# Nanobody variants against SdhE

Our target is the FAD assembly factor SdhE, from Anaplasmataceae.

Target sequence: MNELLVKRKKLLYRSLHRGCKEMDIILGNFASHYIHLLSSEDIDKYETIVSTNDHQLYKYIIGQDPIPQYLDNSIMKNIISFNESLVRSKLLA

Starting nanobody, numbered sequentially along the chain: QLQLVESGGGLVQAGGSMRLSCAASRNIIGYVFGWHRQAPGKQRELVAKIGSRRIEYADSVKGRFTISRDNTKNTVYLQMNSLKVEDTAVYYCAAVSLDGDEPYWGQGTQVTVSS

This is the structural model for those sequences.
Amino acid sequence: MNELLVKRKKLLYRSLHRGCKEMDIILGNFASHYIHLLSSEDIDKYETIVSTNDHQLYKYIIGQDPIPQYLDNSIMKNIISFNESLVRSKLLA
Amino acid sequence: QLQLVESGGGLVQAGGSMRLSCAASRNIIGYVFGWHRQAPGKQRELVAKIGSRRIEYADSVKGRFTISRDNTKNTVYLQMNSLKVEDTAVYYCAAVSLDGDEPYWGQGTQVTVSS
Repeated sequence: MNELLVKRKKLLYRSLHRGCKEMDIILGNFASHYIHLLSSEDIDKYETIVSTNDHQLYKYIIGQDPIPQYLDNSIMKNIISFNESLVRSKLLA
Repeated sequence: QLQLVESGGGLVQAGGSMRLSCAASRNIIGYVFGWHRQAPGKQRELVAKIGSRRIEYADSVKGRFTISRDNTKNTVYLQMNSLKVEDTAVYYCAAVSLDGDEPYWGQGTQVTVSS
């Protein structure tokens, strides 16, 4: 339990501090809303995603490249869907 | 800057069909697109939205309108079937990136549905 709490805090920090504006926003949005809601299994899936090179990950997320099988999971789908839902309000303004 | 130009509008009889196009000045990968409409004296409303994986429609157009995108032509389409007089409006295309703050807007194209 304490180990999982520490892992969540580390992943949140890594999500917000990518060094790439686009990925800071995309992963930061997701982690800020969901990191405390993810199960231990989902945390492992998220950690794999966060550990991916930003250049490649951005291409997967925006749909420029197909998502490889080892990243093609519910957490990846939720990252994309959540960020697309956030831009809806910008389209409505 | 991303520039958007709508085309394909015009006059059509109720029950008819029309396809709108939204041509972008450059690569549209990474953008979420919306088709919006504004009837006289009404607020602009989102009609359809398309991202890389997700499509959404307003309830008033579900089953009649289809949004699609062609990334190789940098174009987004709105196929409108079973048109009704109440679909009469200026239709606008808008785009915003997943990490973007403000959308880019086209100038609009008029759709007029006559009975």

Every structure and binding effect we discuss comes from a prediction model, not from the bench.

## 1. I29V and L98R

The binder with I29V and L98R is a weaker predicted hit than the parent sequence, meaning our best design so far, so we keep neither swap. In the parent, I29 rests on target I62 and Q64, and L98 on target I26, N83 and E84. The mutant cannot be placed reliably; arginine may be a poor match for that partly hydrophobic site.

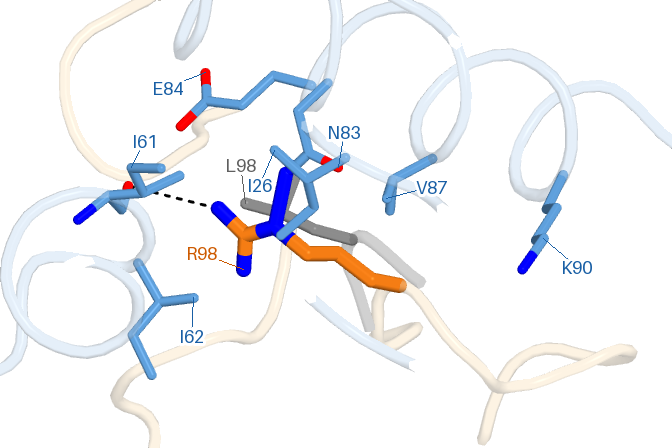
L98R near target I26, N83 and E84, with the old side chain gray, the new one orange and target residues blue. The close-ups each come from a single predicted structure, whose polar contacts are dashed; the description keeps to bonds found in a majority of the models.

## 2. R53K and E56W

This mutant is expected to bind much as the parent sequence does, and the parent stays. Binder position 53 loses its hold on target I80, while W56 lies against target R88 in place of a salt bridge. Aromatic packing on arginine may offset the losses.

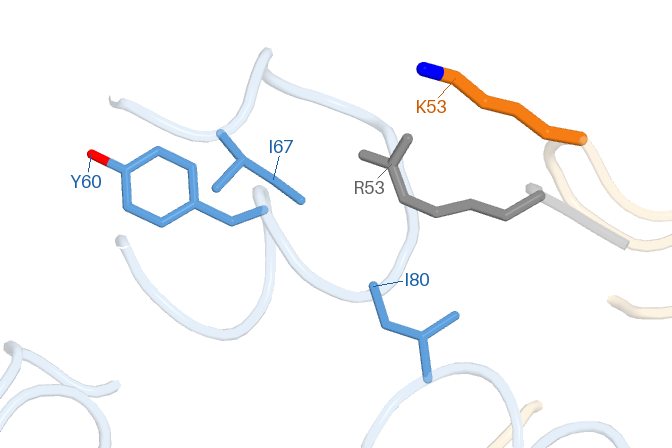
R53K beside target Y60, I67 and I80.

## 3. V32I

V32I appears detrimental to predicted binding, and we drop it. The binder's V32, in CDR1, sits against target V87, but isoleucine yields no dependable complex. Perhaps there is little room for an extra carbon.

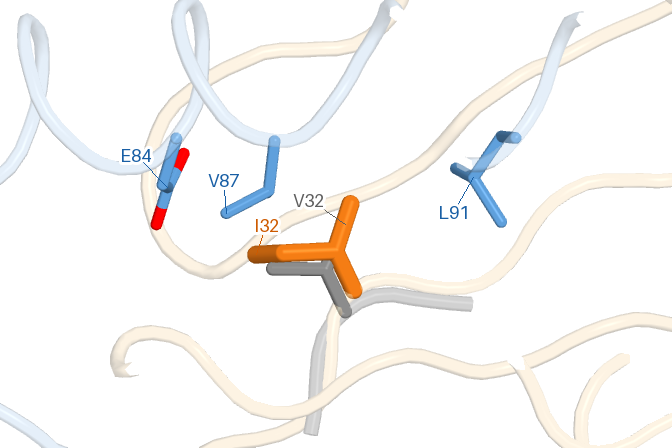
V32I with target E84, V87 and L91.

## 4. G30Y and L98F

Should the binder carry G30Y and L98F, its affinity is predicted to fall, so the parent stands. Binder G30 only grazes target I62, whereas L98 nestles against the target's helices. Either new ring could crowd the interface, but the mutant's placement is too uncertain to tell.

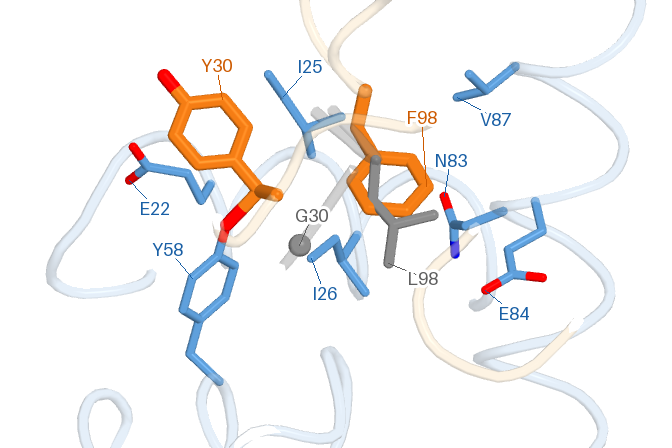
L98F and G30Y, with target residues including I26, N83 and E84.

## 5. I29V

For I29V alone, predicted affinity is flat, and we retain isoleucine. Valine touches the same target residues, I62 and Q64. That points to L98R as the likely trouble in mutant 1.

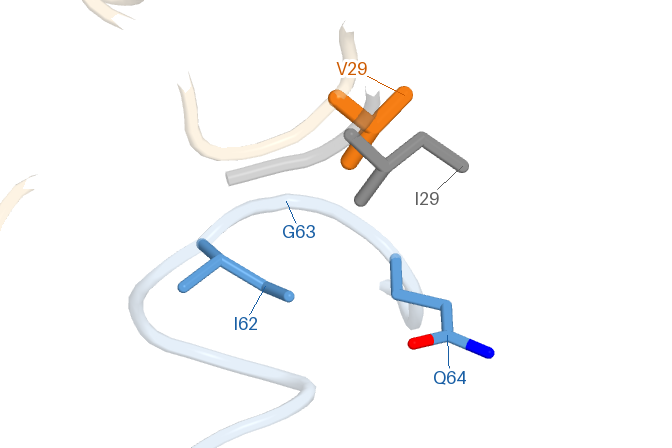
I29V beside target I62, G63 and Q64.

## 6. L98W and D99Y

With L98W and D99Y, computed affinity shows no real departure from the parent sequence, which we keep. W98 holds leucine's contacts and adds target I61, I62 and I80. Y99 still meets target E22 and I25, without aspartate's like charge beside E22.

Meanwhile, binder S52 gives up its hydrogen bonds to target E84, and S52 and R53 bond to the target backbone at I62 and Y60. Gains and losses may cancel. Notice that tryptophan fits, so bulk at 98 alone probably doesn't explain mutant 4.

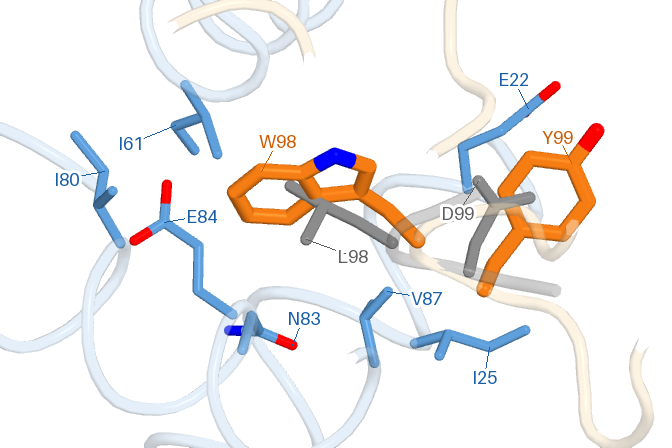
L98W and D99Y among target E22, I25, I61, I80 and E84.

## 7. S52K and R54Y

S52K with R54Y makes a weaker predicted hit, and both are set aside. In the parent's CDR2, S52 hydrogen-bonds to target E84, while R54 brushes target S81 and E84. We get no trustworthy arrangement for the mutant, though losing serine's small hydrogen-bonding side chain is a plausible cost.

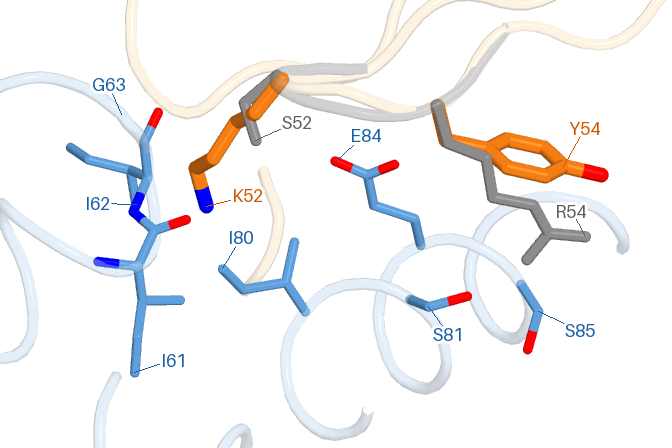
S52K and R54Y laid onto the parent's pose, near target I62, S81 and E84.

## 8. I29F

The I29F mutant is predicted to bind far more avidly, and it becomes the parent sequence. Phenylalanine keeps isoleucine's contacts with target I62 and Q64 and also covers G63. Elsewhere, binder D101 gains a salt bridge to target K90. Glycine leaves its backbone exposed, so a flat ring probably suits this target loop better than a branched side chain.

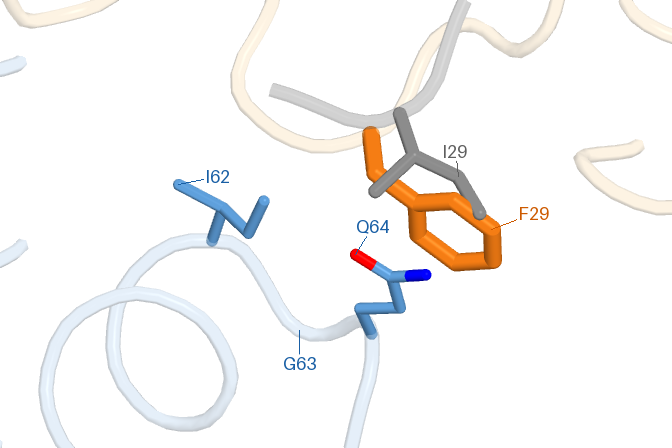
I29F against target I62, G63 and Q64.

## 9. A95F and D99Q

Together, A95F and D99Q appear severely detrimental to modelled binding, and neither goes forward. In CDR3, A95 scarcely reaches target L91, while D99 contacts target E22 and I25 and hydrogen-bonds to Y58. Glutamine would remove the repulsion from E22, but phenylalanine might overfill alanine's space. Without a reliable structure, we cannot separate their effects.

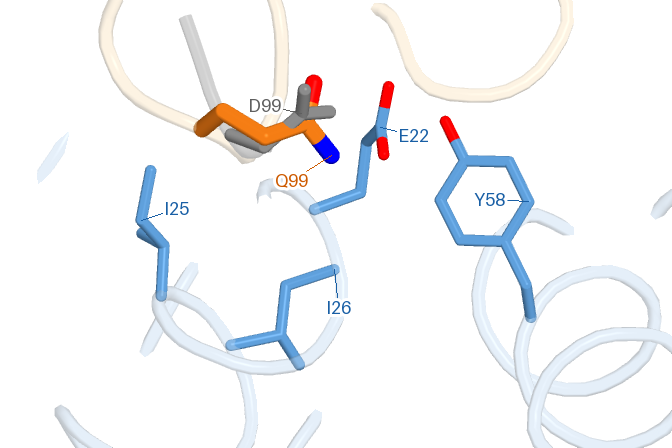
D99Q near target E22, I25, I26 and Y58.

## 10. G51K

Should the binder carry G51K, its computed affinity drops sharply, so glycine stays. G51 lies at the edge of contact with target E84, and you might expect lysine to form a salt bridge. Yet no convincing complex emerges, suggesting that CDR2 needs glycine's small size or backbone freedom here.

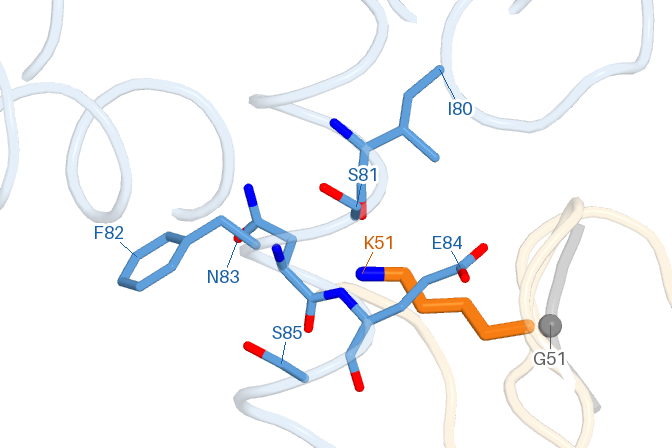
G51K laid onto the parent's pose, alongside target I80 through S85.

## 11. R53Y and R54S

For R53Y with R54S, predicted affinity goes up, and both join the parent sequence. R53 leaned on target K77 and I80. Y53 packs against target G63, I67 and I80, hydrogen-bonds to the backbone of Y60, and bonds to E84 through its own backbone.

Where R54 made only glancing contact, S54 hydrogen-bonds to target E84 through both side chain and backbone. Binder S52 trades its side-chain bond to E84 for one to the target backbone at I62. This richer network probably explains the gain, though the credit belongs to the pair.

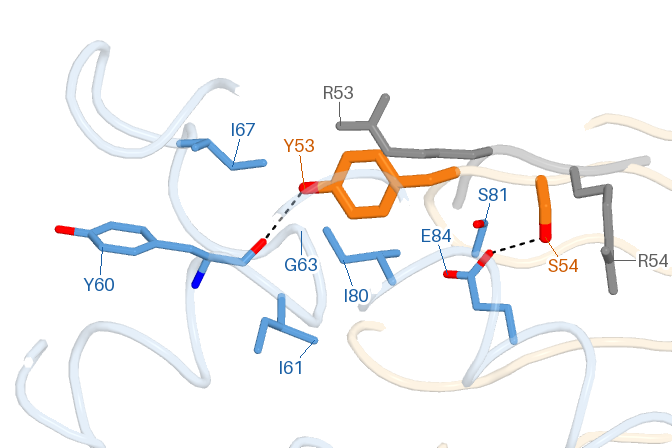
R53Y and R54S with target Y60, G63, I67, I80 and E84.

## 12. F29Y and D99T

With F29Y and D99T, computed affinity improves on the parent sequence, and we carry both forward. Y29 covers the same target loop as phenylalanine. T99 keeps target E22 and I25 and picks up I26, which binder L98 releases. Removing a negative charge beside E22 is an appealing explanation, but neither swap is tested alone.

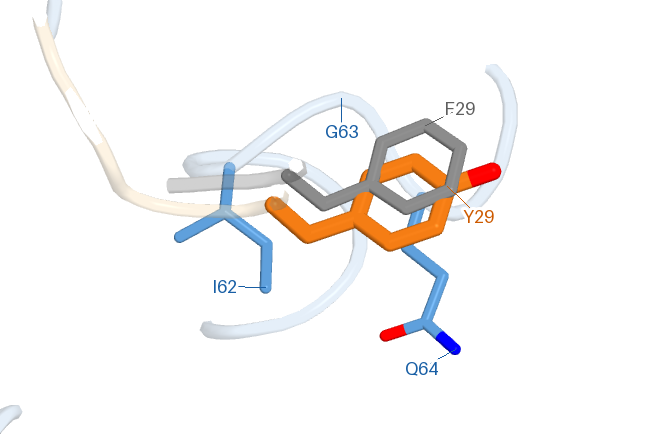
F29Y beside target I62, G63 and Q64.

## 13. V32R

The binder with V32R is a far weaker predicted hit, so valine remains. Arginine hydrogen-bonds to the target backbone at E84 and L86 but abandons valine's packing on V87. Binder L46 and E56 also lose target R88, salt bridge included. As with isoleucine, the larger side chain seems hard to accommodate.

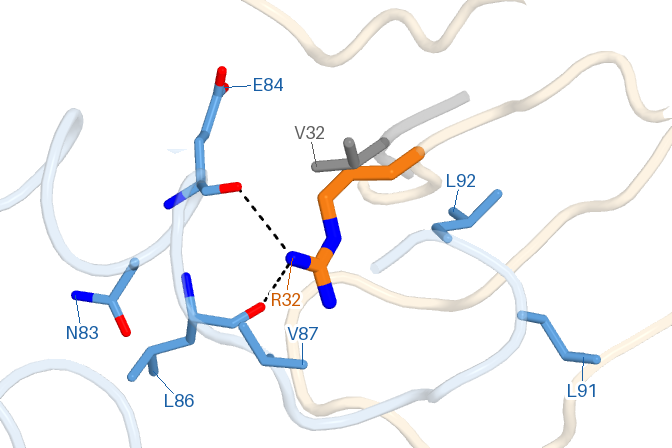
V32R among target E84, L86, V87 and L91.

## 14. G34K and S97Y

This mutant is expected to bind less avidly than the parent sequence, and we leave it behind. Both positions had little contact before; now K34 reaches target R88 and L91, and Y97 hydrogen-bonds to target Y58. But in the binder's framework, H36 loses its packing and hydrogen bond with L91, and L46 loses R88. The new contacts apparently don't repay the old ones.

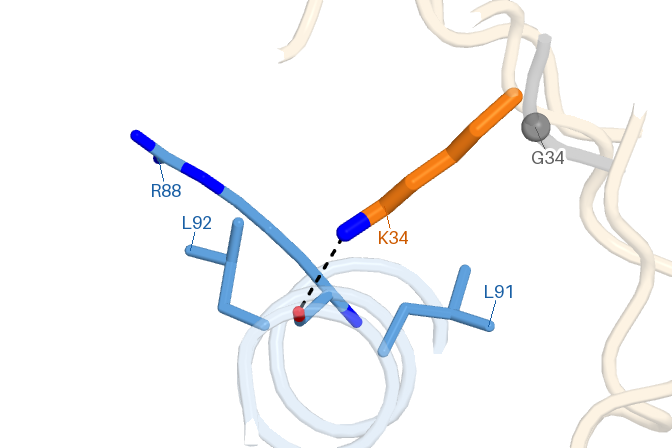
G34K near target R88, L91 and L92.

## 15. Y29Q and G100Q

Y29Q with G100Q appears strongly detrimental to predicted binding, and the parent is unchanged. Q29 hydrogen-bonds to the backbone of target G63 and still touches Q64, but the ring's packing on I62 and G63 is gone. Q100 preserves the backbone bond to target K90. Losing the ring is the visible cost, although replacing glycine could also strain CDR3.

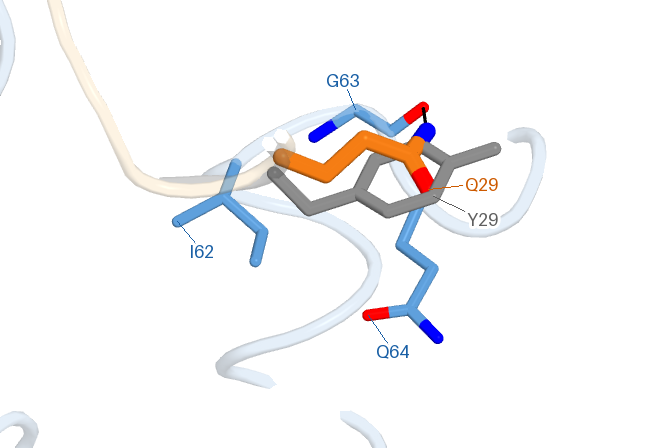
Y29Q with target I62, G63 and Q64.

## 16. G51H and Y53V

Should the binder carry G51H and Y53V, its affinity is predicted to fall steeply, so we take neither. H51 now presses on target E84, but V53 retains only target I80 of tyrosine's partners. Binder S52 loses its bond to target I62, and S54 its backbone bond to E84. Both filling position 51 and shrinking position 53 could unsettle this network.

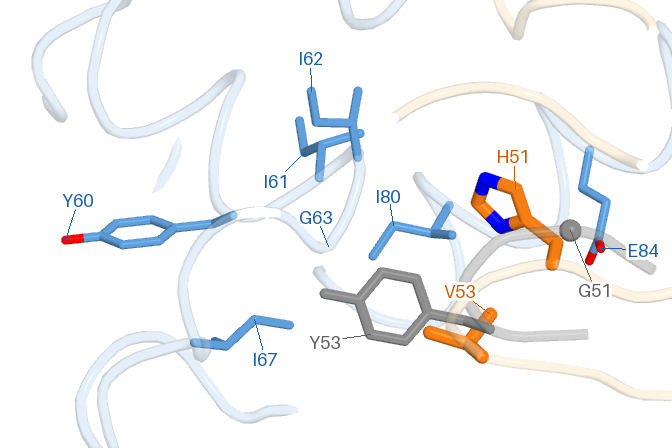
Y53V and G51H near target Y60, I67, I80 and E84.

## 17. Y29V and T99L

For Y29V with T99L, predicted affinity is down, and the parent sequence holds. V29 keeps target I62 and G63 but misses Q64, while L99 has the same partners as threonine. Binder L46 slips off target R88, and G100 loses its bond to target K90. Either swap could contribute.

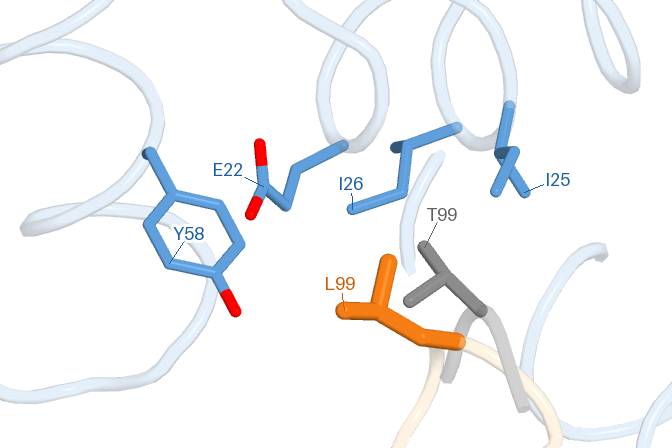
T99L beside target E22, I25, I26 and Y58.

## What SdhE wants from a binder

Our best design is mutant 12, with far better predicted binding than the start. Relative to that start, it carries I29Y, R53Y, R54S and D99T.

Final sequence: QLQLVESGGGLVQAGGSMRLSCAASRNIYGYVFGWHRQAPGKQRELVAKIGSYSIEYADSVKGRFTISRDNTKNTVYLQMNSLKVEDTAVYYCAAVSLTGDEPYWGQGTQVTVSS

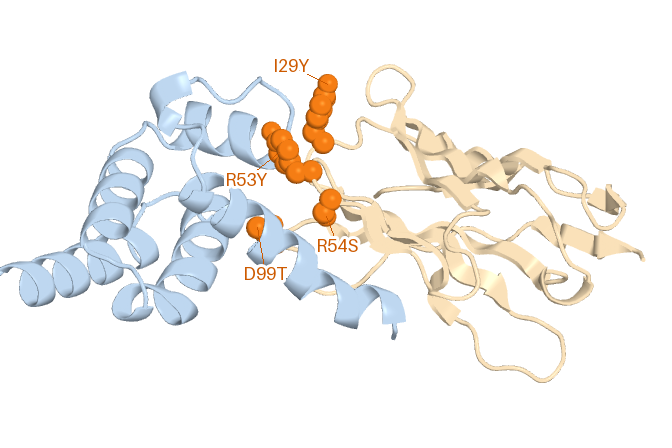
The whole final complex, with the target pale blue, the binder pale orange and side chains that differ from the start as orange spheres.

The predictions favor an aromatic ring at binder position 29, over target I62, G63 and Q64; this is our clearest single-swap gain. In CDR2, they favor Y53 together with S54: a ring spanning the target's loop and helix, flanked by serines at 52 and 54, in a hydrogen-bond network around target E84. Beside target E22, they lean toward uncharged threonine at binder position 99, though it arrives alongside Y29.

They also favor preserving the grip on the target's last helix. The binder's hydrophobic V32, L46, V96 and L98 pack along it, as does K49, while H36 holds target L91, E56 pairs with target R88, and the G100 backbone bonds to target K90.

What should we avoid? The predictions argue against enlarging binder V32 or G51, and probably against arginine at 98. Larger residues at binder G30, G34, S52, A95 and G100 are suspect too, but we see those only in double swaps. When a bigger side chain makes a new contact, check what its neighbors give up.